# Antibody recognition of an Actinomycetota KH domain-containing protein

Target sequence: MGDAEKVERLVGYLVTEIVERPSDVTVTMVKNRPRRVLAEVRAAKQDMGRLIGRRGRTANAIRTLAQLVCDDDWIVEIEFLD

Starting antibody Fv: VH: QVQLVQSGAEVKKPGSSVKVSCKASGGFFSFQRASWVRQAPGQGLEWMGWILPINGRTNYAQKFQGRVIITADESSNTAYMELNSLKSEDTAVYYCAKVGFGFDSEPNTLSFNMGFIWGQGTMVTVSS VL: DIVLTQTPLSLPVSLGDQASISCRSSQSLLDSNGDNYLHWYLQKPGQSPKLLIYKASNRFSGVPDRFSGSGSGTDFTLKISRVEAEDLGVYFCSQDLGRPPVTFGAGTKLELK

Folding the sequences together gives this model.
Amino acid sequence: MGDAEKVERLVGYLVTEIVERPSDVTVTMVKNRPRRVLAEVRAAKQDMGRLIGRRGRTANAIRTLAQLVCDDDWIVEIEFLD
Amino acid sequence: QVQLVQSGAEVKKPGSSVKVSCKASGGFFSFQRASWVRQAPGQGLEWMGWILPINGRTNYAQKFQGRVIITADESSNTAYMELNSLKSEDTAVYYCAKVGFGFDSEPNTLSFNMGFIWGQGTMVTVSS
Amino acid sequence: DIVLTQTPLSLPVSLGDQASISCRSSQSLLDSNGDNYLHWYLQKPGQSPKLLIYKASNRFSGVPDRFSGSGSGTDFTLKISRVEAEDLGVYFCSQDLGRPPVTFGAGTKLELK
Repeated sequence: MGDAEKVERLVGYLVTEIVERPSDVTVTMVKNRPRRVLAEVRAAKQDMGRLIGRRGRTANAIRTLAQLVCDDDWIVEIEFLD
Repeated sequence: QVQLVQSGAEVKKPGSSVKVSCKASGGFFSFQRASWVRQAPGQGLEWMGWILPINGRTNYAQKFQGRVIITADESSNTAYMELNSLKSEDTAVYYCAKVGFGFDSEPNTLSFNMGFIWGQGTMVTVSS
Repeated sequence: DIVLTQTPLSLPVSLGDQASISCRSSQSLLDSNGDNYLHWYLQKPGQSPKLLIYKASNRFSGVPDRFSGSGSGTDFTLKISRVEAEDLGVYFCSQDLGRPPVTFGAGTKLELK
């Protein structure tokens, strides 16, 4: 399983466990540079606060875990979009 | 949370190997570190190593480096610990443990390290 | 390696007493987010350890509110406001900063006088 697929699987799993409306979640993987991946997470507007968390702590926890599942020299970015 | 069931007790001779299994039910098997911790009779807890199943990366305590092999099978949600070249001082209860994920009660934020959720333990006795 | 020092190693009590157990770490357990990765477990005779308190002060699901954890950095305390018979056993602190190895305190045996 490639690193982008690992990130997609992880992020998809965590986000659908966090939100109230999992059917509105989409995760789109964007790879436009070597050794760099972007996960674009779309969810219902009412779930954005839950995904970001106080002072961004939830979003940062997801980013940290996503970085850990990749090889050391990858850059993993995650955007939360409504 | 994850529930962990380990394989049964084993009696081994010095110089042999043991492989203990730990089957997880529920949860995030591939994304939760699986650790192995042992406890000799009347002694404290001794961390042996961990694996992160999704990428297969392991870390071993220096004491066990070269003797322990930790593996994971994502298709069966099972982690394994193999300890080679057994000695009588390896007689212990061997626990698997996985790091819990969940929401902190306050603030309500995601935590990916809520401490260990433990299996029931597997007694390994090494005697001639 | 991060050394965790528990005191006392044995804590004789009467039922209904308040109990207090200390865990001191050789290095700070505070991460950049302000979380302390110090966890408390209870091991009853013949059982596996069970999680009581995670990240210094958070009670795990189902843990009675007579258990509380406090502290930050290097000094941590577990308190039991009124000891019950089911609370007897060995208490361990543990650190897990995500950097190997995971380490444990030597344990504190809570026992009847």

The site is a largely helical surface of the KH domain-containing protein. Heavy-chain loops cover a nonpolar patch that includes target L10, Y13, L14, I18, A61, L65 and V69. Around it, heavy E74 pairs with target R9, heavy R57 with target D72, and light D35 with target R57.

Residues are numbered sequentially along each chain, without an antibody numbering scheme. Each trial is compared with the parent sequence, the best design up to that point. All structures and binding effects are computed estimates, untested by experiment.

## The heavy-chain loops and the nonpolar patch

The first trial combines heavy G100R and F103Y, which are predicted to leave binding about where it was. Position 100 makes no steady contact with either side chain. Heavy Y103 keeps the phenylalanine's packing on target I18 and also reaches target R50, while heavy L110 gains contact with I18. These additions bring no evident advantage, and the parent sequence stays.

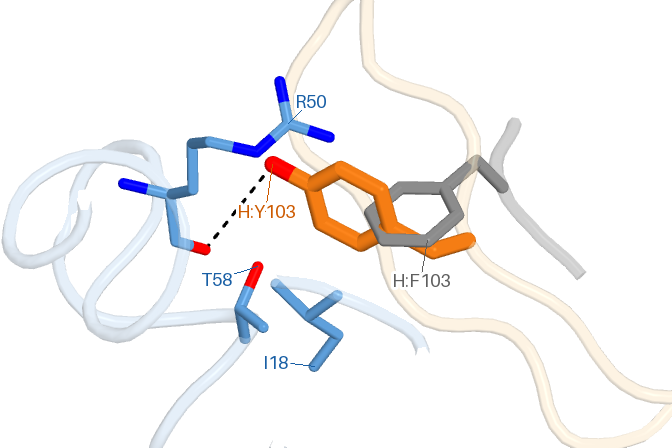
Heavy F103Y beside target I18, R50 and T58, with the old side chain in gray, the new one in orange and the target's residues in blue. Dashes in these pictures mark polar contacts in a single prediction; some don't hold up in repeat predictions, and the text doesn't count them.

With heavy F28S, R57K and T109S, modeled binding improves. Heavy S28 still meets target Y13 but gives up L14. Heavy K57 loses the salt bridge to target D72 and only grazes C70, and position 109 remains peripheral. Elsewhere, heavy L110 gains target I18 and heavy F101 loses target L65. These contacts, mostly losses, do not explain the gain. All three mutations enter the parent sequence.

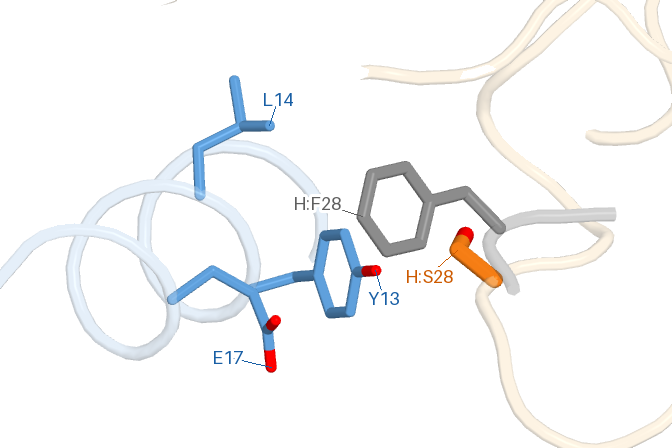
Heavy F28S near target Y13, L14 and E17.

Heavy F31M with light D35A is predicted to weaken binding greatly, leaving no reliable pose. In the parent, the heavy F31 ring lies against target R9, L10 and Y13, and light D35 pairs with target R57. Methionine lacks the flat aromatic face and alanine lacks the charge, so either loss could be responsible.

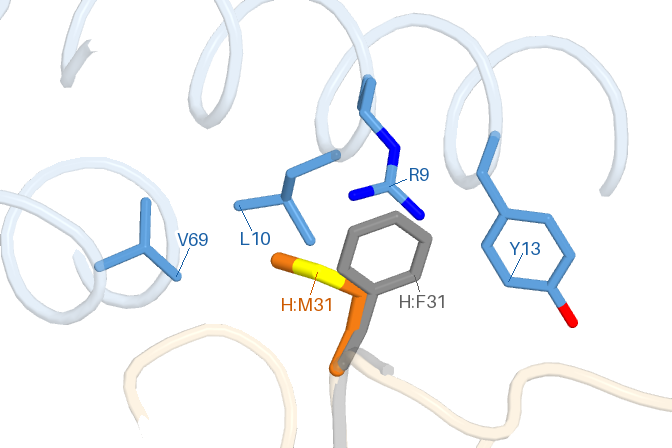
Heavy F31M, laid onto the parent's pose, with target R9, L10, Y13 and V69.

When heavy F31R, F101H and F112H are modeled, the complex is severely destabilized and its arrangement becomes uncertain. Besides the F31 contacts, this trial disturbs heavy F101 on target Y13 and L14, and heavy F112 on target L14, A61, I62 and L65. Polar replacements probably suit this greasy surface poorly, and the arginine would bring a like charge near target R9, but the individual effects are unresolved.

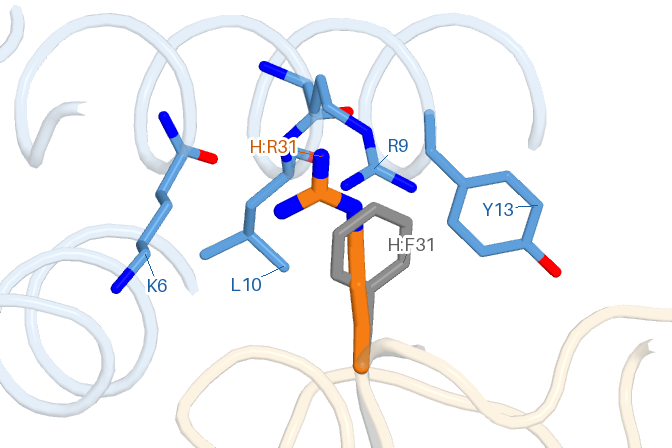
Heavy F31R, laid onto the parent's pose, with target K6, R9, L10 and Y13.

## CDR-H2 and the polar rim

Heavy N55L, tried alone, brings a large predicted loss of affinity, with no dependable placement of the antibody. The asparagine only brushes target K6, L68 and V69, so its contacts hardly account for the effect. Its amide may suit the exposed backbone there, or it may support a turn in CDR-H2 that leucine does not.

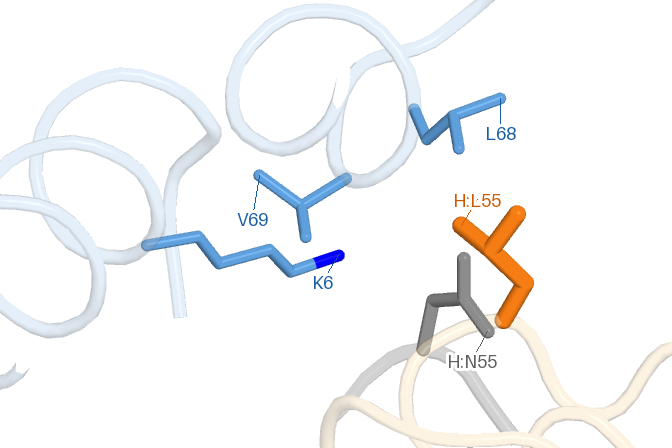
Heavy N55L near target K6, L68 and V69.

For heavy S28I, K57R and S109T, predicted binding gets worse. The restored arginine regains its salt bridge to target D72 and hydrogen-bonds to the backbone of L68 and C70. Heavy I28 meets target Y13 as serine did, heavy T109 stays marginal, and heavy F31 loses Y13. That lost packing may matter, and the added polar bonds do not ensure a better design.

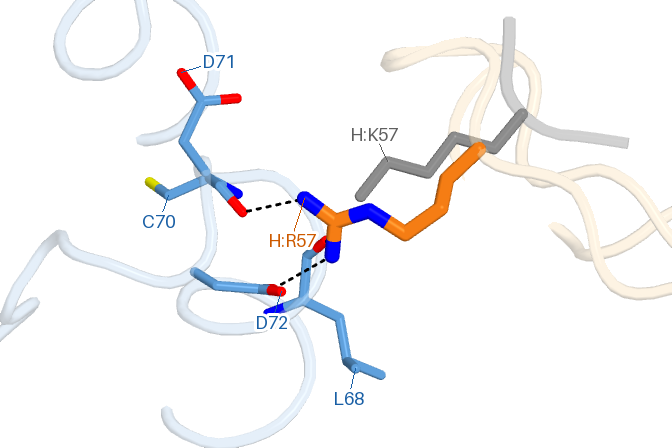
Heavy K57R with target L68, C70, D71 and D72.

Heavy L52P and L110N sharply weaken modeled binding, and no convincing pose emerges. Heavy L52 has no steady contact in the parent, but proline could distort its loop. Asparagine at 110 replaces a leucine resting on target I18 and T58 with a polar group. Either change is a plausible cause.

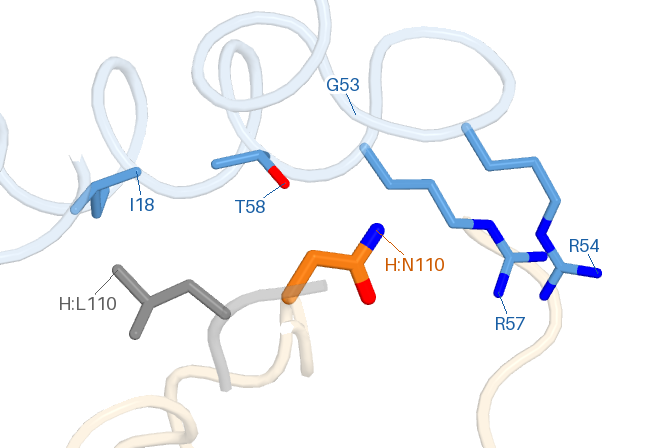
Heavy L110N among target I18, G53, R54, R57 and T58.

Modeling heavy I54P with light D35S yields a much less stable complex with no well-defined pose. Heavy I54 ordinarily rests on target K6 and V69, and proline would shorten its reach and constrain the backbone. Serine at light 35 cannot keep the salt bridge to target R57. The two effects cannot be separated.

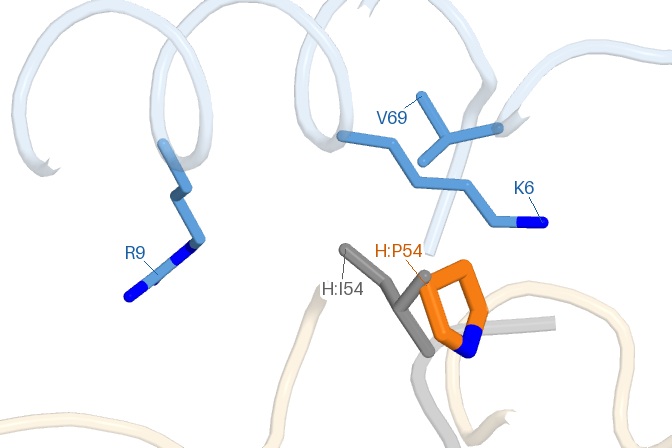
Heavy I54P beside target K6, R9 and V69.

## CDR-H1, CDR-H3 and the helical face

Heavy F31I and S109I, together with light D35A, give a steep predicted drop in affinity and no trustworthy pose. Branched isoleucine may fit target R9, L10 and Y13 less well than a ring, while the serine replaced at 109 was only at the interface's edge. Because the light-chain salt bridge is removed again, the loss cannot be assigned to position 31.

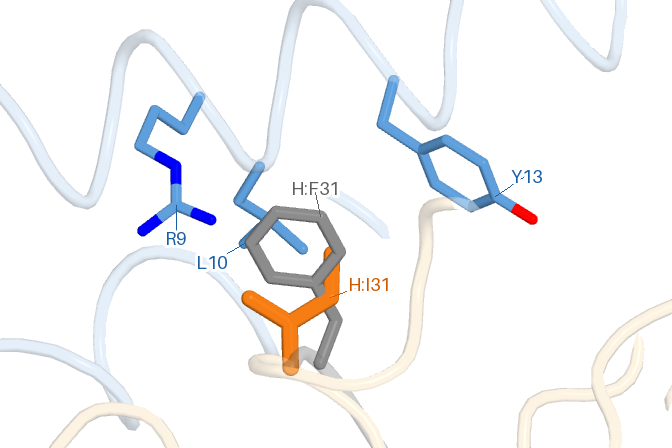
Heavy F31I, laid onto the parent's pose, with target R9, L10 and Y13.

In the case of heavy F101K and F112S, computed binding becomes far worse, and the antibody finds no settled position. Two rings leave the patch formed by target Y13, L14, A61, I62 and L65. Burying a lysine charge there is probably costly, and serine covers much less surface. The parent sequence still carries only the mutations of the second trial.

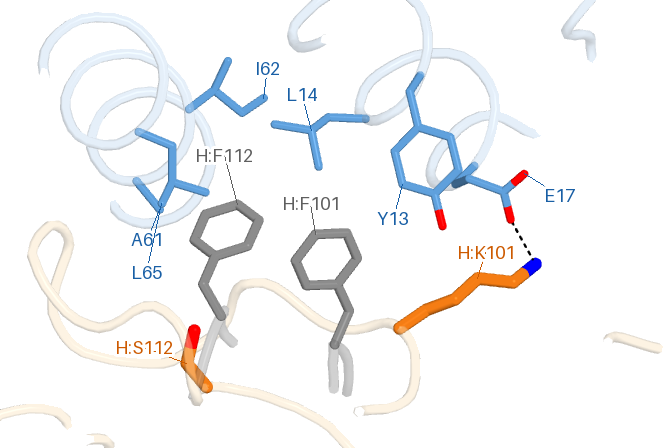
Heavy F112S and F101K facing target Y13, L14, E17, A61, I62 and L65.

Heavy S111V improves predicted binding, although neither residue makes steady contact with the target. At a distance, heavy K57 gains a hydrogen bond to the target C70 backbone and a salt bridge to D72. Valine may restrict CDR-H3 and subtly reseat the antibody, but the contacts establish no mechanism. The mutation is carried forward.

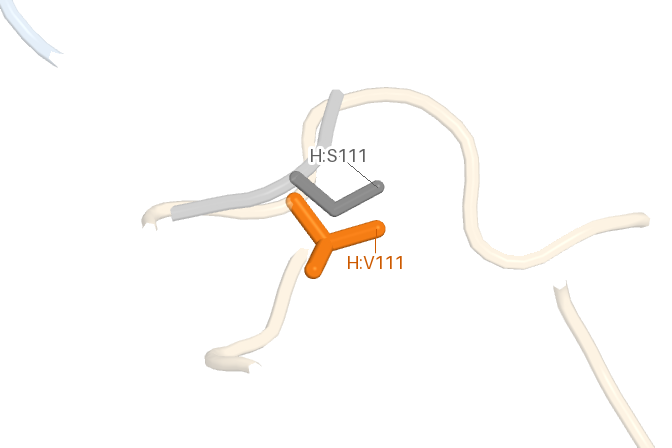
Heavy S111V, with no target residue close enough to be drawn.

When heavy S28D and N55G are modeled, the complex is destabilized. Heavy D28 keeps contact with target Y13, though it places a charge against the ring. In this parent, heavy N55 packs on target K6 and hydrogen-bonds to the L68 backbone; glycine loses that bond and scarcely reaches K6. Heavy K57 picks up the L68 backbone, while light N33 loses its backbone hydrogen bond with target R57. The result fits a role for the N55 amide without isolating it.

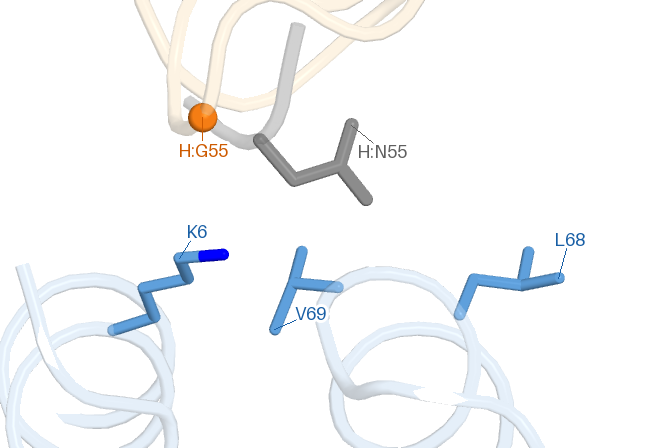
Heavy N55G near target K6, L68 and V69.

Heavy A34N and F112S produce a predicted affinity gain. Position 34 has no steady target contact before or after, and heavy S112 still touches target A61 and L65. Heavy L110 gains target A61 and I62, and heavy L52 gains target V69, although heavy N55 and K57 lose their bonds to target L68, C70 and D72. Removing the ring may let neighboring residues settle closer. Its dispensability here points toward F101K as the earlier liability, though the background differs. Both mutations join the parent sequence.

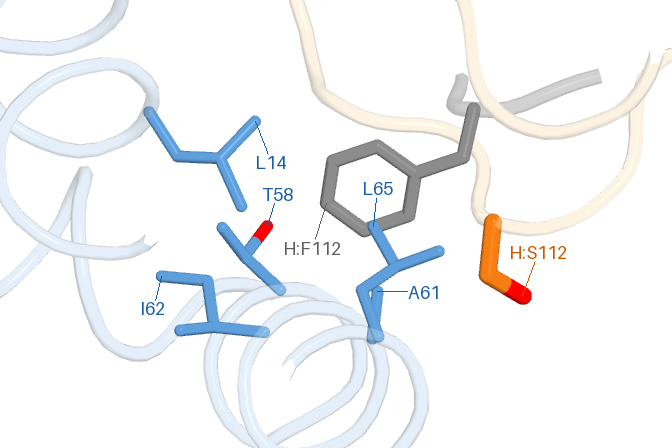
Heavy F112S with target L14, T58, A61, I62 and L65.

With heavy S109L and light Y37Q, modeled binding gets better. Light 37 has no steady contact in either form, whereas heavy 109 goes from none to packing on target L14, A61 and L65. Heavy L110 relinquishes target L14, A61 and I62, and heavy V111 reaches A61, suggesting a rearranged loop. Heavy S30 gains a hydrogen bond to target R9, and heavy N55 recovers the L68 backbone. Leucine's fit to the nonpolar patch is a likely explanation, but a light-chain contribution cannot be excluded. Both mutations are kept.

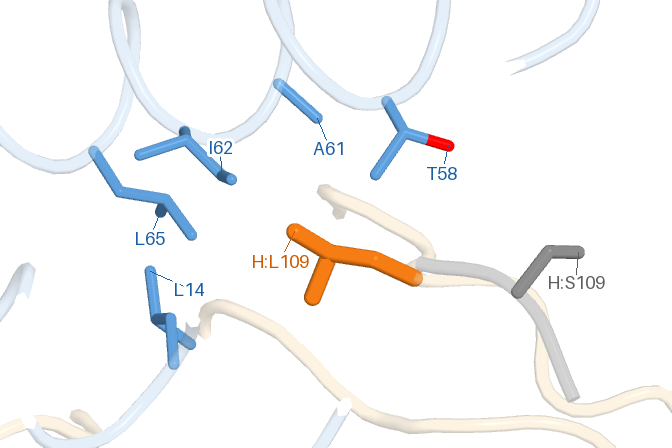
Heavy S109L, with the old binder laid onto the new pose, near target L14, T58, A61, I62 and L65.

Heavy L52R and F101L weaken predicted binding, and the pose shifts. Heavy R52 meets target L68 instead of V69, and heavy L101 keeps target L14 and L65 but loses Y13. Heavy L109 leaves target A61 and L65 for G53 and R57, heavy V111 loses A61, and heavy Q32 picks up L65. The smaller side chain at 101 or the charge at 52 may unseat the nonpolar cluster. The parent sequence is retained.

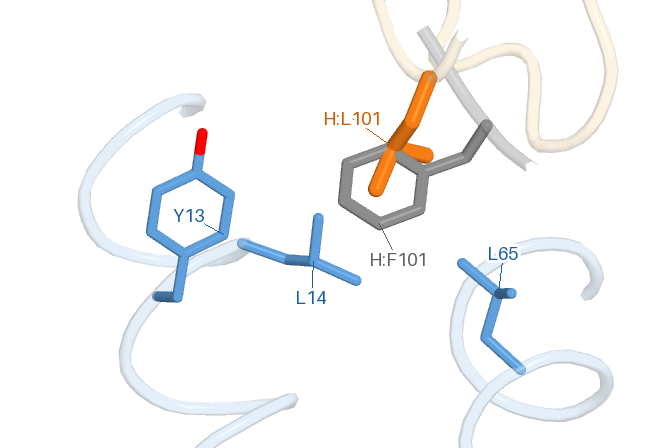
Heavy F101L beside target Y13, L14 and L65.

## The interface as a whole

The best design comes from the fourteenth trial. Relative to the start, it carries heavy F28S, A34N, R57K, T109L, S111V and F112S, and light Y37Q. It is predicted to bind far better, with a confidently modeled interface.

Final sequence: VH: QVQLVQSGAEVKKPGSSVKVSCKASGGSFSFQRNSWVRQAPGQGLEWMGWILPINGKTNYAQKFQGRVIITADESSNTAYMELNSLKSEDTAVYYCAKVGFGFDSEPNLLVSNMGFIWGQGTMVTVSS VL: DIVLTQTPLSLPVSLGDQASISCRSSQSLLDSNGDNQLHWYLQKPGQSPKLLIYKASNRFSGVPDRFSGSGSGTDFTLKISRVEAEDLGVYFCSQDLGRPPVTFGAGTKLELK

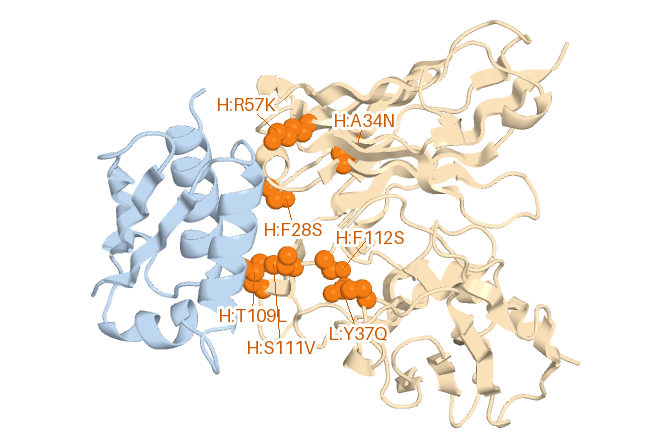
The final complex, with the target in pale blue, the binder in pale orange and side chains that differ from the start as orange spheres.

The predictions favor broad nonpolar coverage of the target's helices. Aromatic rings suit heavy 31, against target R9, L10 and Y13, and heavy 101, against Y13, L14 and L65, although neither was mutated alone. Heavy F103 covers target E17 and I18, and tyrosine appears tolerable there. Aliphatic side chains fill the rest: heavy L109 and V111 on target A61 and L65, and heavy L52 and I54 on V69. Serine suffices at heavy 28 and 112.

At the rim, the models favor asparagine at heavy 55, bonded to the backbone of target L68 and V69. Heavy S30 and E74 engage target R9, and heavy K57 pairs with target D71, though bonds from position 57 do not track the outcomes. Light D35 is prudent to keep: its salt bridge is not among the final contacts, but every combination replacing it fares far worse.

The clearest mutation to avoid is heavy N55L. On the weaker evidence of combined mutations, the predictions also disfavor prolines in CDR-H2, charges at heavy 31, 52 or 101, and a polar replacement for heavy L110.